Target: DUF721 domain-containing protein from Gammaproteobacteria, sequence: MQDKTKGNPRNFKVGSNLSDLFEKAKEHNHLNALIKAEFSDQFKGLNLCFLGSQSATLLAKNSSIAFRAEKQKKQLLSLIKKIDGLTNIKSISIKVDKKN
Starting antibody Fv, VH and VL, each numbered sequentially from its first residue: VH: QVQLQQSDAELVKPGASVKISCKASGYKLAIRGMHWVKQKPEQGLEWIGYILADYDLIKYNEKFKGKATLTADKSSSTAYMQLNSLTSEDSAVYFCKMSLVGYWGQGTTLTVSS VL: DIVMTQSQKFMSTSLGNRVSVTCKASQNVDDNVAWFQQKPGQSPKTLIYSADLRESGVPDRFTGSGSGTDFTLTINNVQSEDLAEYFCQQYYNEPLTFGGGTKLEIK

Co-folded model of the target and the binder:
């Protein structure tokens, strides 16, 4: 099979490290770890649950944390947009972990 | 807070190679998304590429492929950029930068004497 | 490659004035624009990201605006320490590219 990266337009990066970056973006556990390492106080009791193309869902440990997060939603979004792989997020939503 | 400490200024001859280091320190761990930027006097800033050390992922601006080689040592939290086949056009200040909009190193001045 | 154009290379103003530094992208970059300040002899410092979000520790007199292709950094109540060069950068698509810079002088 011939390598399809030959002759491709410069803005189409098939076969480049960009495809590996997209695969890493599916590893939301790593992105959650980056958020927690960088902004541990602000994201205490919150974890990245789901990542869409322009949206992120945070899972709150309990209703109290969810209430706090809803009040700080704008700040949380601004912090997420500093993280490589999350710069295109435009909205967040908060869900409560119903396990307890 | 993350701090980035780069290696000292270099004065080298054309044709040589140089390896610039960038050590991350502070409460934050791991080199993740270390970017490198070139600044020539009066010509502004150019993005060289980045390295995601946790995934061994490296991306280059096509302009710098073959010129720059990015590596990292996760155990020492140090990223490296090697520049090969140096010419006077490579004389510049080189910055490391952690994340797209995050912390900048102090810069490393490279002078390639003709 | 996305070209970021800062049409004003130099700007001159007086203390207390308001100045606006503009940056135009050659194509849509949504809000994926950052602004950096570089004082003489120093490394760049991030002022604004996501077009209008202020980095921690940056004075309120710095504001960013715009989306798509037209972006503006506004400096209100210019102070003497604002003597610097200002760069925009897009991070919407690779390669990441910077504007040519705008040097702010204070009379």
């Amino acid at each position: 099979m011939q390598d399809k990266t030959k002759g491709n337009p410069r803005n189409f990066k098939v076969g480049s490290n960009l495809s590996d970056l997209f695969e890493k973006a599916k590893e939301h556990n790593h992105l959650n770890a980056l958020i927690k390492a960088e902004f541990s106080d602000q994201f205490k009791g919150l974890n990245l649950c789901f990542l869409g193309s322009q949206s992120a869902t945070l899972l709150a440990k309990n209703s109290s944390i969810a209430f706090r997060a809803e009040k700080q939603k704008k700040q949380l979004l601004s912090l997420i947009k500093k993280i490589d792989g999350l710069t295109n997020i435009k909205s967040i939503s908060i869900k409560v972990d119903k396990k307890n | 807070q993350v701090q980035l400490q780069q290696s000292d200024a270099e004065l080298v001859k054309p044709g040589a190679s140089v390896k610039i280091s960038c050590k991350a320190s502070g409460y934050k761990l791991a080199i993740r998304g270390m970017h490198w930027v070139k600044q020539k006097p009066e010509q502004g800033l150019e993005w060289i590429g980045y390295i995601l050390a946790d995934y061994d992922l490296i991306k280059y601006n096509e302009k710098f492929k073959g010129k720059a080689t990015l590596t990292a040592d996760k155990s020492s939290s140090t990223a490296y950029m090697q520049l090969n086949s140096l010419t006077s056009e490579d004389s510049a200040v080189y910055f490391c930068k952690m994340s797209l909009v995050g912390y900048w190193g102090q810069g490393t001045t490279l002078t390639v004497s003709s | 490659d996305i070209v970021m154009t800062q049409s004003q290379k130099f700007m001159s103003t007086s203390l207390g004035n308001r100045v606006s530094v503009t940056c135009k992208a050659s194509q849509n970059v949504d809000d994926n624009v950052a602004w950096f300040q570089q004082k003489p002899g120093q490394s760049p410092k991030t002022l604004i990201y996501s077009a209008d979000l202020r980095e921690s520790g940056v004075p309120d007199r710095f504001t960013g605006s715009g989306s798509g292709t037209d972006f503006t950094l506004t400096i209100n109540n210019v102070q003497s320490e604002d003597l610097a060069e200002y760069f925009c950068q897009q991070y919407y698509n690779e390669p990441l590219t910077f504007g040519g810079g705008t040097k702010l002088e204070i009379k």

Every structure, contact and outcome described here is a model's computed prediction: likely, perhaps, but not verified by measurement.

**Candidate 1: VH K59->W, VH L100->I**

This candidate paired K59->W in CDR-H2 with L100->I in CDR-H3. It ranked higher than the parent sequence, here the starting design, and became the new parent. K59 had no steady contact with the target, and W59 gained none. At position 100, the backbone H-bond to target D84 survived, as did the side chain's packing there, but contact with target T87 was lost. The binder shifted, and VL S50 gained an H-bond to target K81. That extra bond may have helped, though the two replacements were not tested apart.

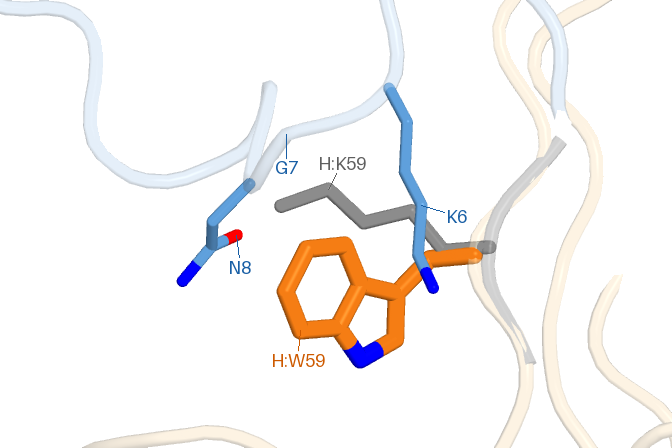
Close-up of VH K59->W, with the old side chain gray, the new one orange and target residues K6, G7 and N8 blue, the old binder being laid onto the new pose. Dashes in these pictures mark polar contacts in a single prediction; the text goes by what most predictions agree on, which may be fewer bonds.

**Candidate 2: VH Y50->K, VH L57->V, VL D31->E**

Two CDR-H2 replacements, Y50->K and L57->V, were joined by D31->E in CDR-L1. Predicted affinity decreased sharply, so the parent sequence stayed as it was. In the parent, Y50 and L57 had no steady target contact, while VL D31 formed a salt bridge with target K81. The model gave no reliable placement for the new side chains, so their contacts cannot be read. One possible reason is that K50 added positive charge opposite a lysine-rich target, but the candidate does not isolate it.

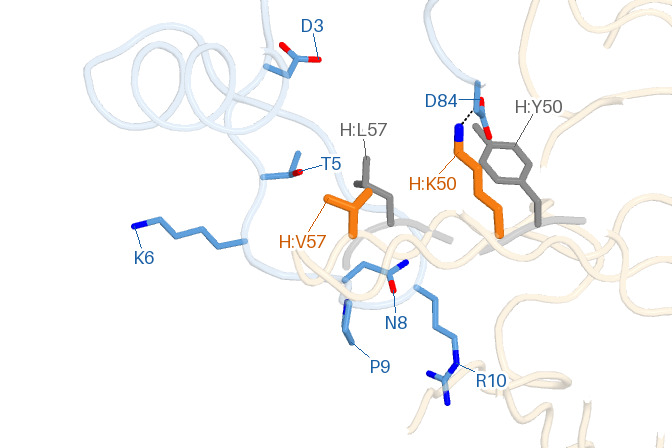
Close-up of VH Y50->K and L57->V, with target residues D3, T5, K6, N8, P9, R10 and D84.

**Candidate 3: VH V101->E, VL E94->D**

Here V101->E in CDR-H3 came with E94->D in CDR-L3. The candidate ranked far lower, and the parent was kept. V101 had packed against target K82; VL E94 had no steady contact. The model could not place the replacements dependably. An acidic residue near a lysine might look attractive, so the result suggests that opposite charge did not make up for losing a small hydrophobic side chain, although E94->D may also have contributed.

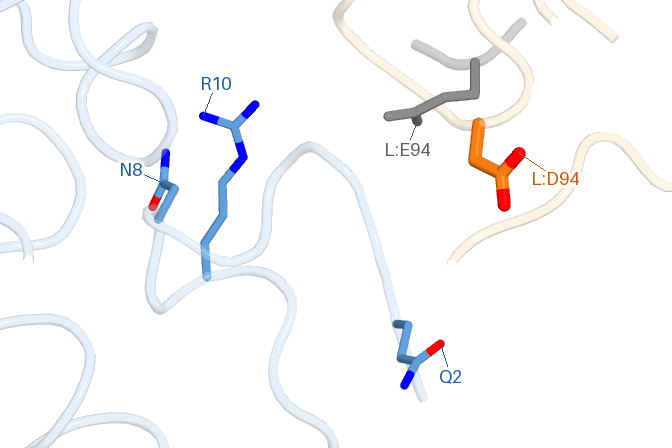
Close-up of VL E94->D, with target residues Q2, N8 and R10.

**Candidate 4: VH Y50->W**

This was a single replacement in CDR-H2, exchanging one large aromatic residue for another. Predicted binding was essentially unchanged, and the parent was not replaced. Y50 had no steady target contact; W50 only grazed target D84 as the binder shifted. So slight a contact probably offered little to gain.

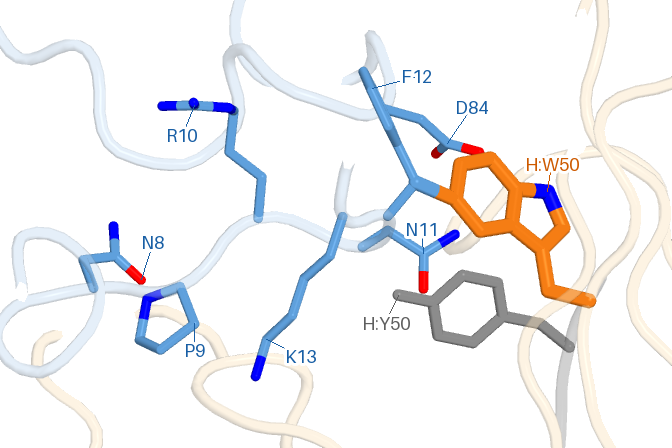
Close-up of VH Y50->W, with target residues N8, P9, R10, N11, F12, K13 and D84.

**Candidate 5: VL Y92->L**

In CDR-L3, Y92->L was tried alone. The candidate ranked about level with its parent, which was retained. Neither tyrosine nor leucine made steady contact with the target, although the binder moved somewhat. With no contact at stake, the side chain's identity probably mattered little here.

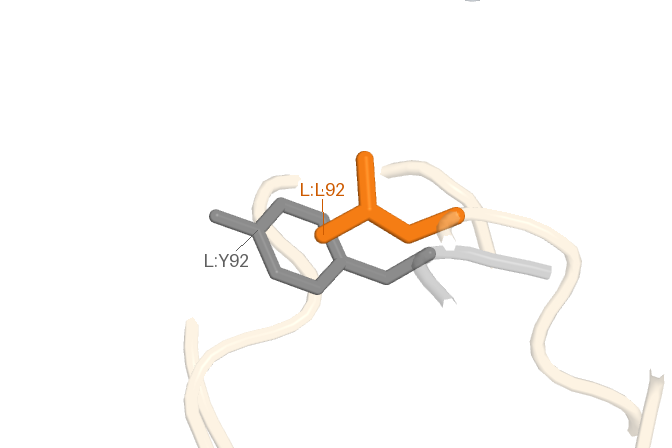
Close-up of VL Y92->L, with no target residue close enough to be drawn.

**Candidate 6: VH I58->Y, VH I100->H**

I58->Y in CDR-H2 was combined with I100->H in CDR-H3. Predicted binding was reduced, and the parent carried on. I58 had no steady contact, whereas Y58 packed against target T5 and formed backbone-to-backbone H-bonds with target G7 and N8. H100 kept the backbone H-bond to target D84, added a side-chain H-bond there, and packed against target K82, I83 and T87. VH I31 also gained contact with target A33, while VL S50 lost its H-bond to K81. This richer set of contacts does not explain the lower rank.

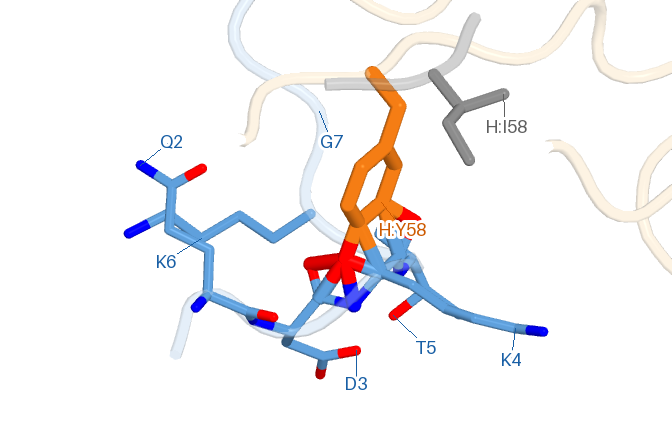
Close-up of VH I58->Y, with target residues Q2, D3, K4, T5, K6 and G7.

**Candidate 7: VH W59->Y, VH S99->R, VH I100->E**

One CDR-H2 replacement, W59->Y, accompanied S99->R and I100->E in CDR-H3. The candidate ranked lower, leaving the parent in place. Y59 gained packing against target P9, where W59 had no steady contact. S99 had only brushed target K82 and D84; R99 formed a salt bridge with target E38, packed against E38 and K82, and H-bonded to K82's backbone. E100 kept the backbone H-bond and packing at D84 and added a salt bridge with target R10. VL Y91 gained a backbone H-bond to R10 as well. Yet R99 sat near the like-charged K82, and E100 near the like-charged D84, so repulsion may have offset the gains.

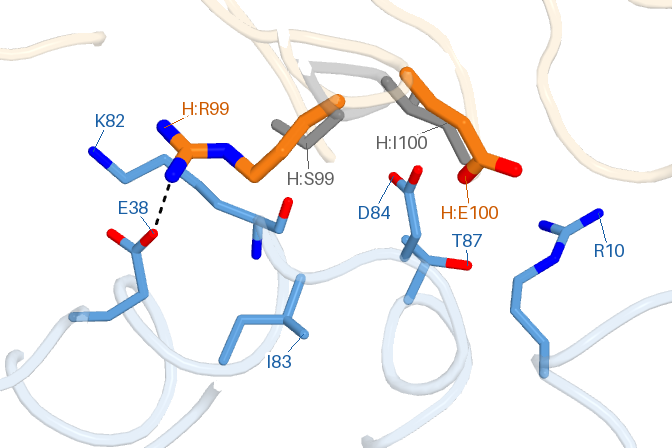
Close-up of VH I100->E and S99->R, with target residues R10, E38, K82, I83, D84 and T87.

**Candidate 8: VH W59->K, VH S99->G**

This candidate put lysine back at position 59 in CDR-H2 and introduced S99->G in CDR-H3. Predicted affinity fell heavily, and the parent was unchanged. Neither W59 nor K59 had a steady target contact. S99's light touch on target K82 and D84 disappeared with glycine, and the whole binder adopted a different placement. Those small local differences do not account for so large a drop, and the two replacements cannot be separated.

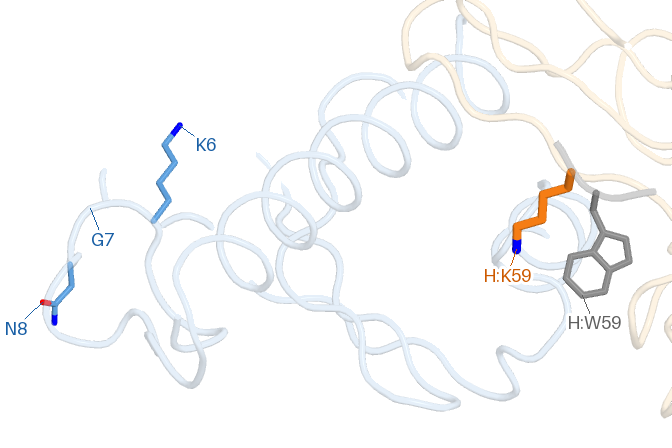
Close-up of VH W59->K, with target residues K6, G7 and N8.

**Candidate 9: VH D54->Y, VH L57->N, VL Y49->R**

D54->Y and L57->N, both in CDR-H2, were tried with Y49->R in the VL framework. The candidate ranked far below the parent, which remained in use. D54 had lightly touched target H30, and L57 had no steady contact. VL Y49 did much more: its side chain H-bonded to the backbone of target S78 and packed against S78, K81 and K82. No trustworthy placement emerged for the new residues. Arginine lacks tyrosine's ring and brings positive charge towards two lysines, a plausible but unisolated cause.

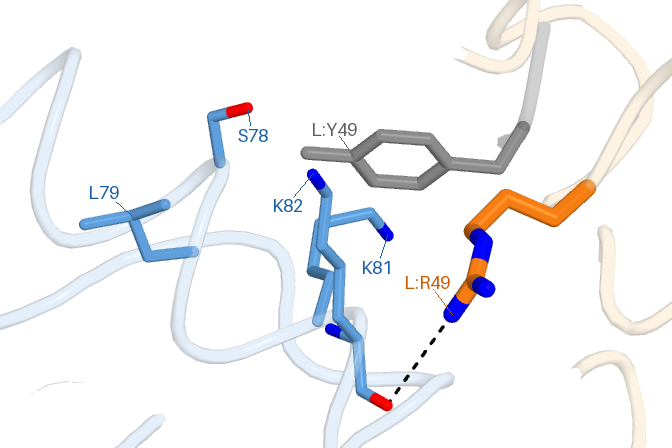
Close-up of VL Y49->R, with target residues S78, L79, K81 and K82.

**Candidate 10: VH D56->H, VL Y49->Q, VL L96->Q**

D56->H in CDR-H2 was grouped with two VL replacements, Y49->Q in the framework and L96->Q in CDR-L3. Predicted binding was strongly reduced; the parent held its place. D56 had made only slight contact with target T5, and L96 none that was steady. Y49 again had the most to lose, with its H-bond to S78's backbone and its packing against S78, K81 and K82. The new contacts could not be modelled reliably. Glutamine is polar but not aromatic, so losing the ring may have hurt, though the other replacements may share the blame.

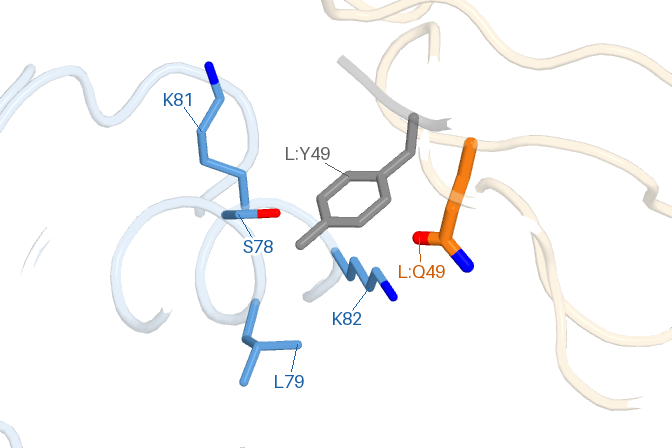
Close-up of VL Y49->Q, with target residues S78, L79, K81 and K82.

**Candidate 11: VH Y27->F, VH Y50->R, VL Y92->E**

Three tyrosines changed: Y27->F in CDR-H1, Y50->R in CDR-H2 and Y92->E in CDR-L3. The candidate ranked far lower and was not carried forward. Y27 had packed against target A37, while Y50 and VL Y92 had no steady contacts. The model left the new arrangement uncertain. Since Y27->F keeps the aromatic ring, the new charges at the other two positions are the likelier problem, but nothing here tells them apart.

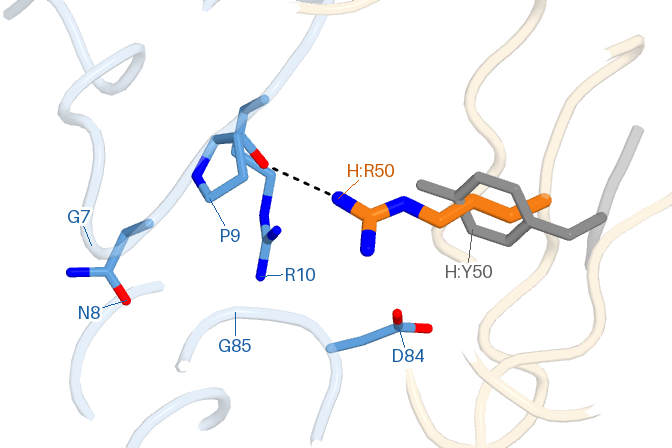
Close-up of VH Y50->R, with target residues G7, N8, P9, R10, D84 and G85.

**Candidate 12: VL L53->D**

This lone CDR-L2 replacement exchanged a hydrophobic residue for an acidic one. Predicted affinity decreased greatly, so the parent was retained. L53 had packed against target S78 and K81. D53 instead formed a salt bridge with K81, but the binder shifted, Y49 lost its packing against K81, and S50 lost its H-bond to the same lysine. The new charge pairing apparently did not repay the loss of hydrophobic contact and its neighbors' interactions.

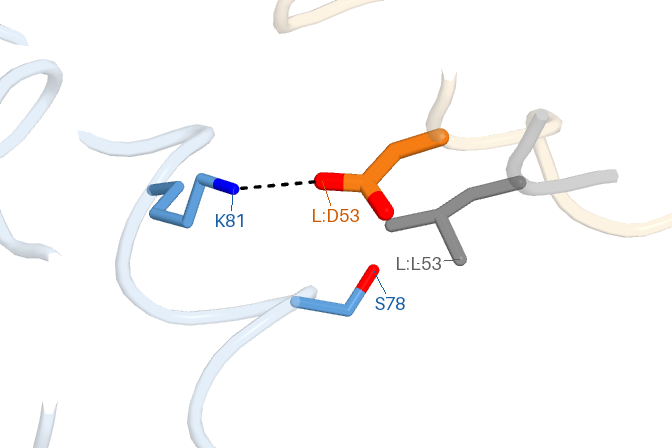
Close-up of VL L53->D, with target residues S78 and K81.

**Candidate 13: VH L29->V, VH D54->P, VH D56->P**

L29->V in CDR-H1 was combined with D54->P and D56->P in CDR-H2. The result was about even with the parent, which stayed. Position 29 had no steady contact before or after. The light touches of D54 on target H30 and D56 on target T5 were lost, while W59 gained packing against target P9 as the binder shifted. Such minor losses, perhaps balanced by the tryptophan's new contact, fit an unchanged prediction.

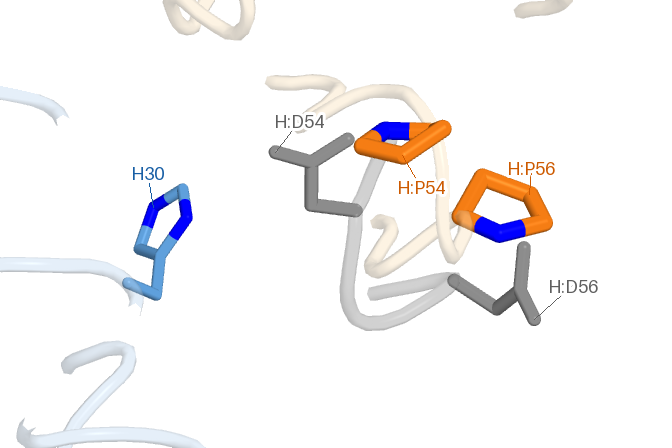
Close-up of VH D56->P and D54->P, with target residue H30.

**Candidate 14: VH G33->Y**

In CDR-H1, G33->Y was tested alone. It ranked higher than the parent sequence and took over as parent. G33 had no steady target contact; Y33 packed against target D84, with a shift in the binder's placement. The likely benefit is a large side chain making contact where glycine had none to offer.

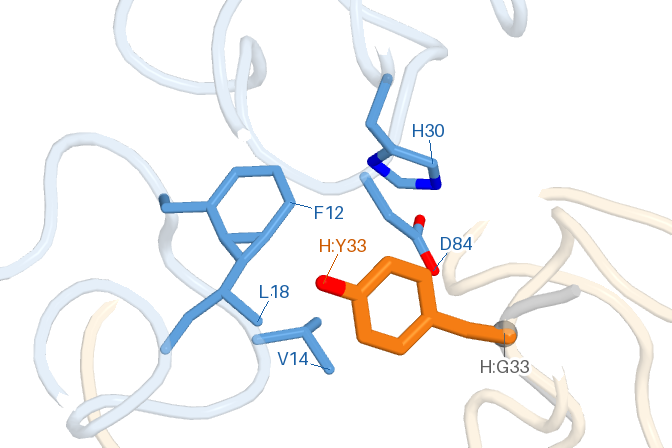
Close-up of VH G33->Y, with target residues F12, V14, L18, H30 and D84 and the old binder laid onto the new pose.

**Candidate 15: VH V101->N**

CDR-H3 carried the only replacement, V101->N. Predicted binding was reduced, and the parent with Y33 was kept. V101's packing against target K82 dwindled to a faint touch on K81 and K82. L57 gained contact with target F12, but that did not rescue the rank. Polar asparagine probably suits this spot less well than hydrophobic valine.

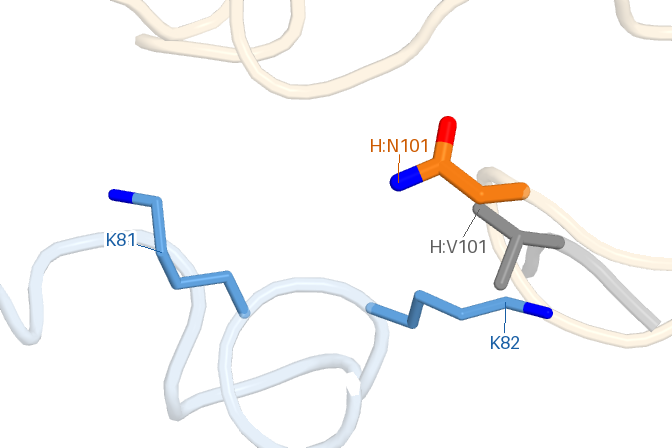
Close-up of VH V101->N, with target residues K81 and K82.

**Candidate 16: VH Y50->I, VH L57->R, VL L53->M**

Two CDR-H2 replacements, Y50->I and L57->R, were made alongside L53->M in CDR-L2. The candidate ranked lower, and the parent remained. I50, like Y50, had no steady contact. R57 lightly touched target E23, K26 and E27, where L57 had nothing steady. M53 preserved L53's packing against S78 and K81. The contacts therefore do not explain the decline, nor show which replacement caused it.

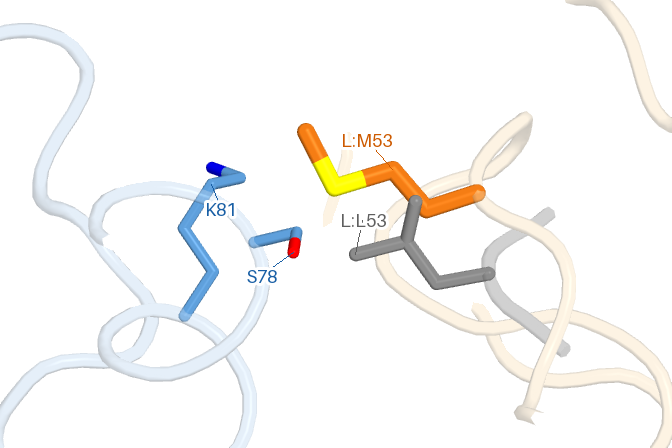
Close-up of VL L53->M, with target residues S78 and K81.

**Candidate 17: VH R32->Y, VH D54->Y, VL E94->L**

This candidate joined R32->Y in CDR-H1, D54->Y in CDR-H2 and E94->L in CDR-L3. Predicted binding was improved, and it became the parent sequence. R32 gave up a salt bridge with target E38, while Y32 packed against target L34. D54 had no steady contact in this parent; Y54 packed against target K26 and H30. VL E94's slight contact with target R10 vanished with leucine. I31 also gained packing against H30 and A33. The added aromatic and hydrophobic contact probably outweighed the lost salt bridge, but the three replacements share the credit.

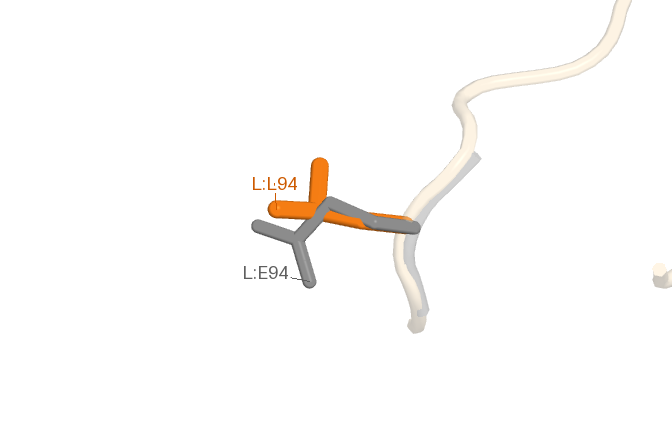
Close-up of VL E94->L, with the old binder laid onto the new pose and no target residue close enough to be drawn.

**Candidate 18: VH Y32->I, VH L57->Y**

Y32->I in CDR-H1 was paired with L57->Y in CDR-H2. The candidate ranked lower, so its parent was kept. Y32's packing against target L34 shrank to a marginal touch with isoleucine, and position 57 still had no steady contact. Y27 gained packing against target A37 and E38, and Y50 an H-bond to G7's backbone. Losing the aromatic contact at L34 may have mattered more, although L57->Y was not tested separately.

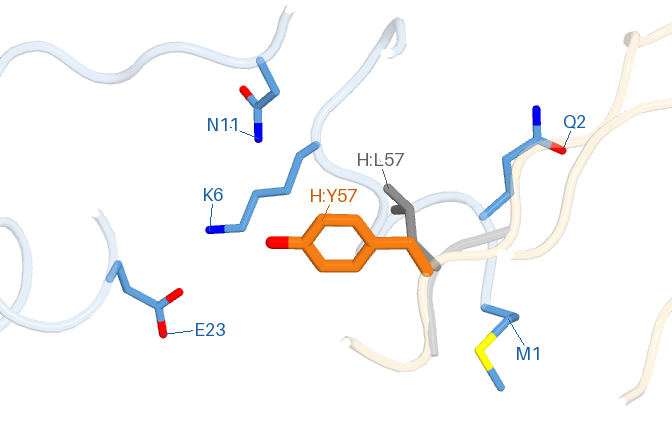
Close-up of VH L57->Y, with target residues M1, Q2, K6, N11 and E23.

**The overall best and what this target wants**

Candidate 17 finished as the overall best, ranked far higher than the starting design, and its modelled interface is confident.

Final VH and VL: VH: QVQLQQSDAELVKPGASVKISCKASGYKLAIYYMHWVKQKPEQGLEWIGYILAYYDLIWYNEKFKGKATLTADKSSSTAYMQLNSLTSEDSAVYFCKMSIVGYWGQGTTLTVSS VL: DIVMTQSQKFMSTSLGNRVSVTCKASQNVDDNVAWFQQKPGQSPKTLIYSADLRESGVPDRFTGSGSGTDFTLTINNVQSEDLAEYFCQQYYNLPLTFGGGTKLEIK

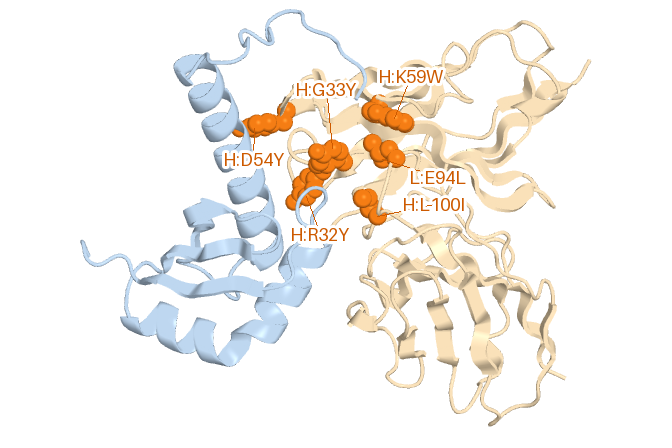
The whole final complex, with the target pale blue, the binder pale orange and the side chains that differ from the start shown as orange spheres.

The predictions favor aromatic and hydrophobic VH side chains over the target's helical surface. I31, Y32, L52, Y54 and Y55 cover various parts of K26, H30, A33 and L34, and Y55 also H-bonds to the backbone of K26 and E27. Y33 has the clearest individual support, improving the prediction alone by packing against D84. Y32 and Y54 arrived together, so their separate worth is unknown.

In CDR-H3, small hydrophobic residues are favored: I100 packs against D84 and bonds to it through its backbone, while V101 packs against K82. Asparagine alone at 101 lowered the rank. Histidine or glutamate at 100 appeared only in lower-ranked combinations.

VL should meet the target's lysines with acids already well placed: D30 with K90, D31 with K81 and K90, and E55 with K82. More acid is not automatically better, since aspartate at VL 53 alone was strongly unfavorable. Leucine is the safer choice there, and tyrosine at VL 49, whose arginine and glutamine replacements both came in much weaker combinations.

Contact counts alone are a poor guide, and new charges near like charges deserve caution. Positions without steady contact can tolerate change, as VL Y92->L did, but that is no license for any residue: every candidate that put lysine or arginine at VH 50 ranked far lower, albeit alongside other replacements.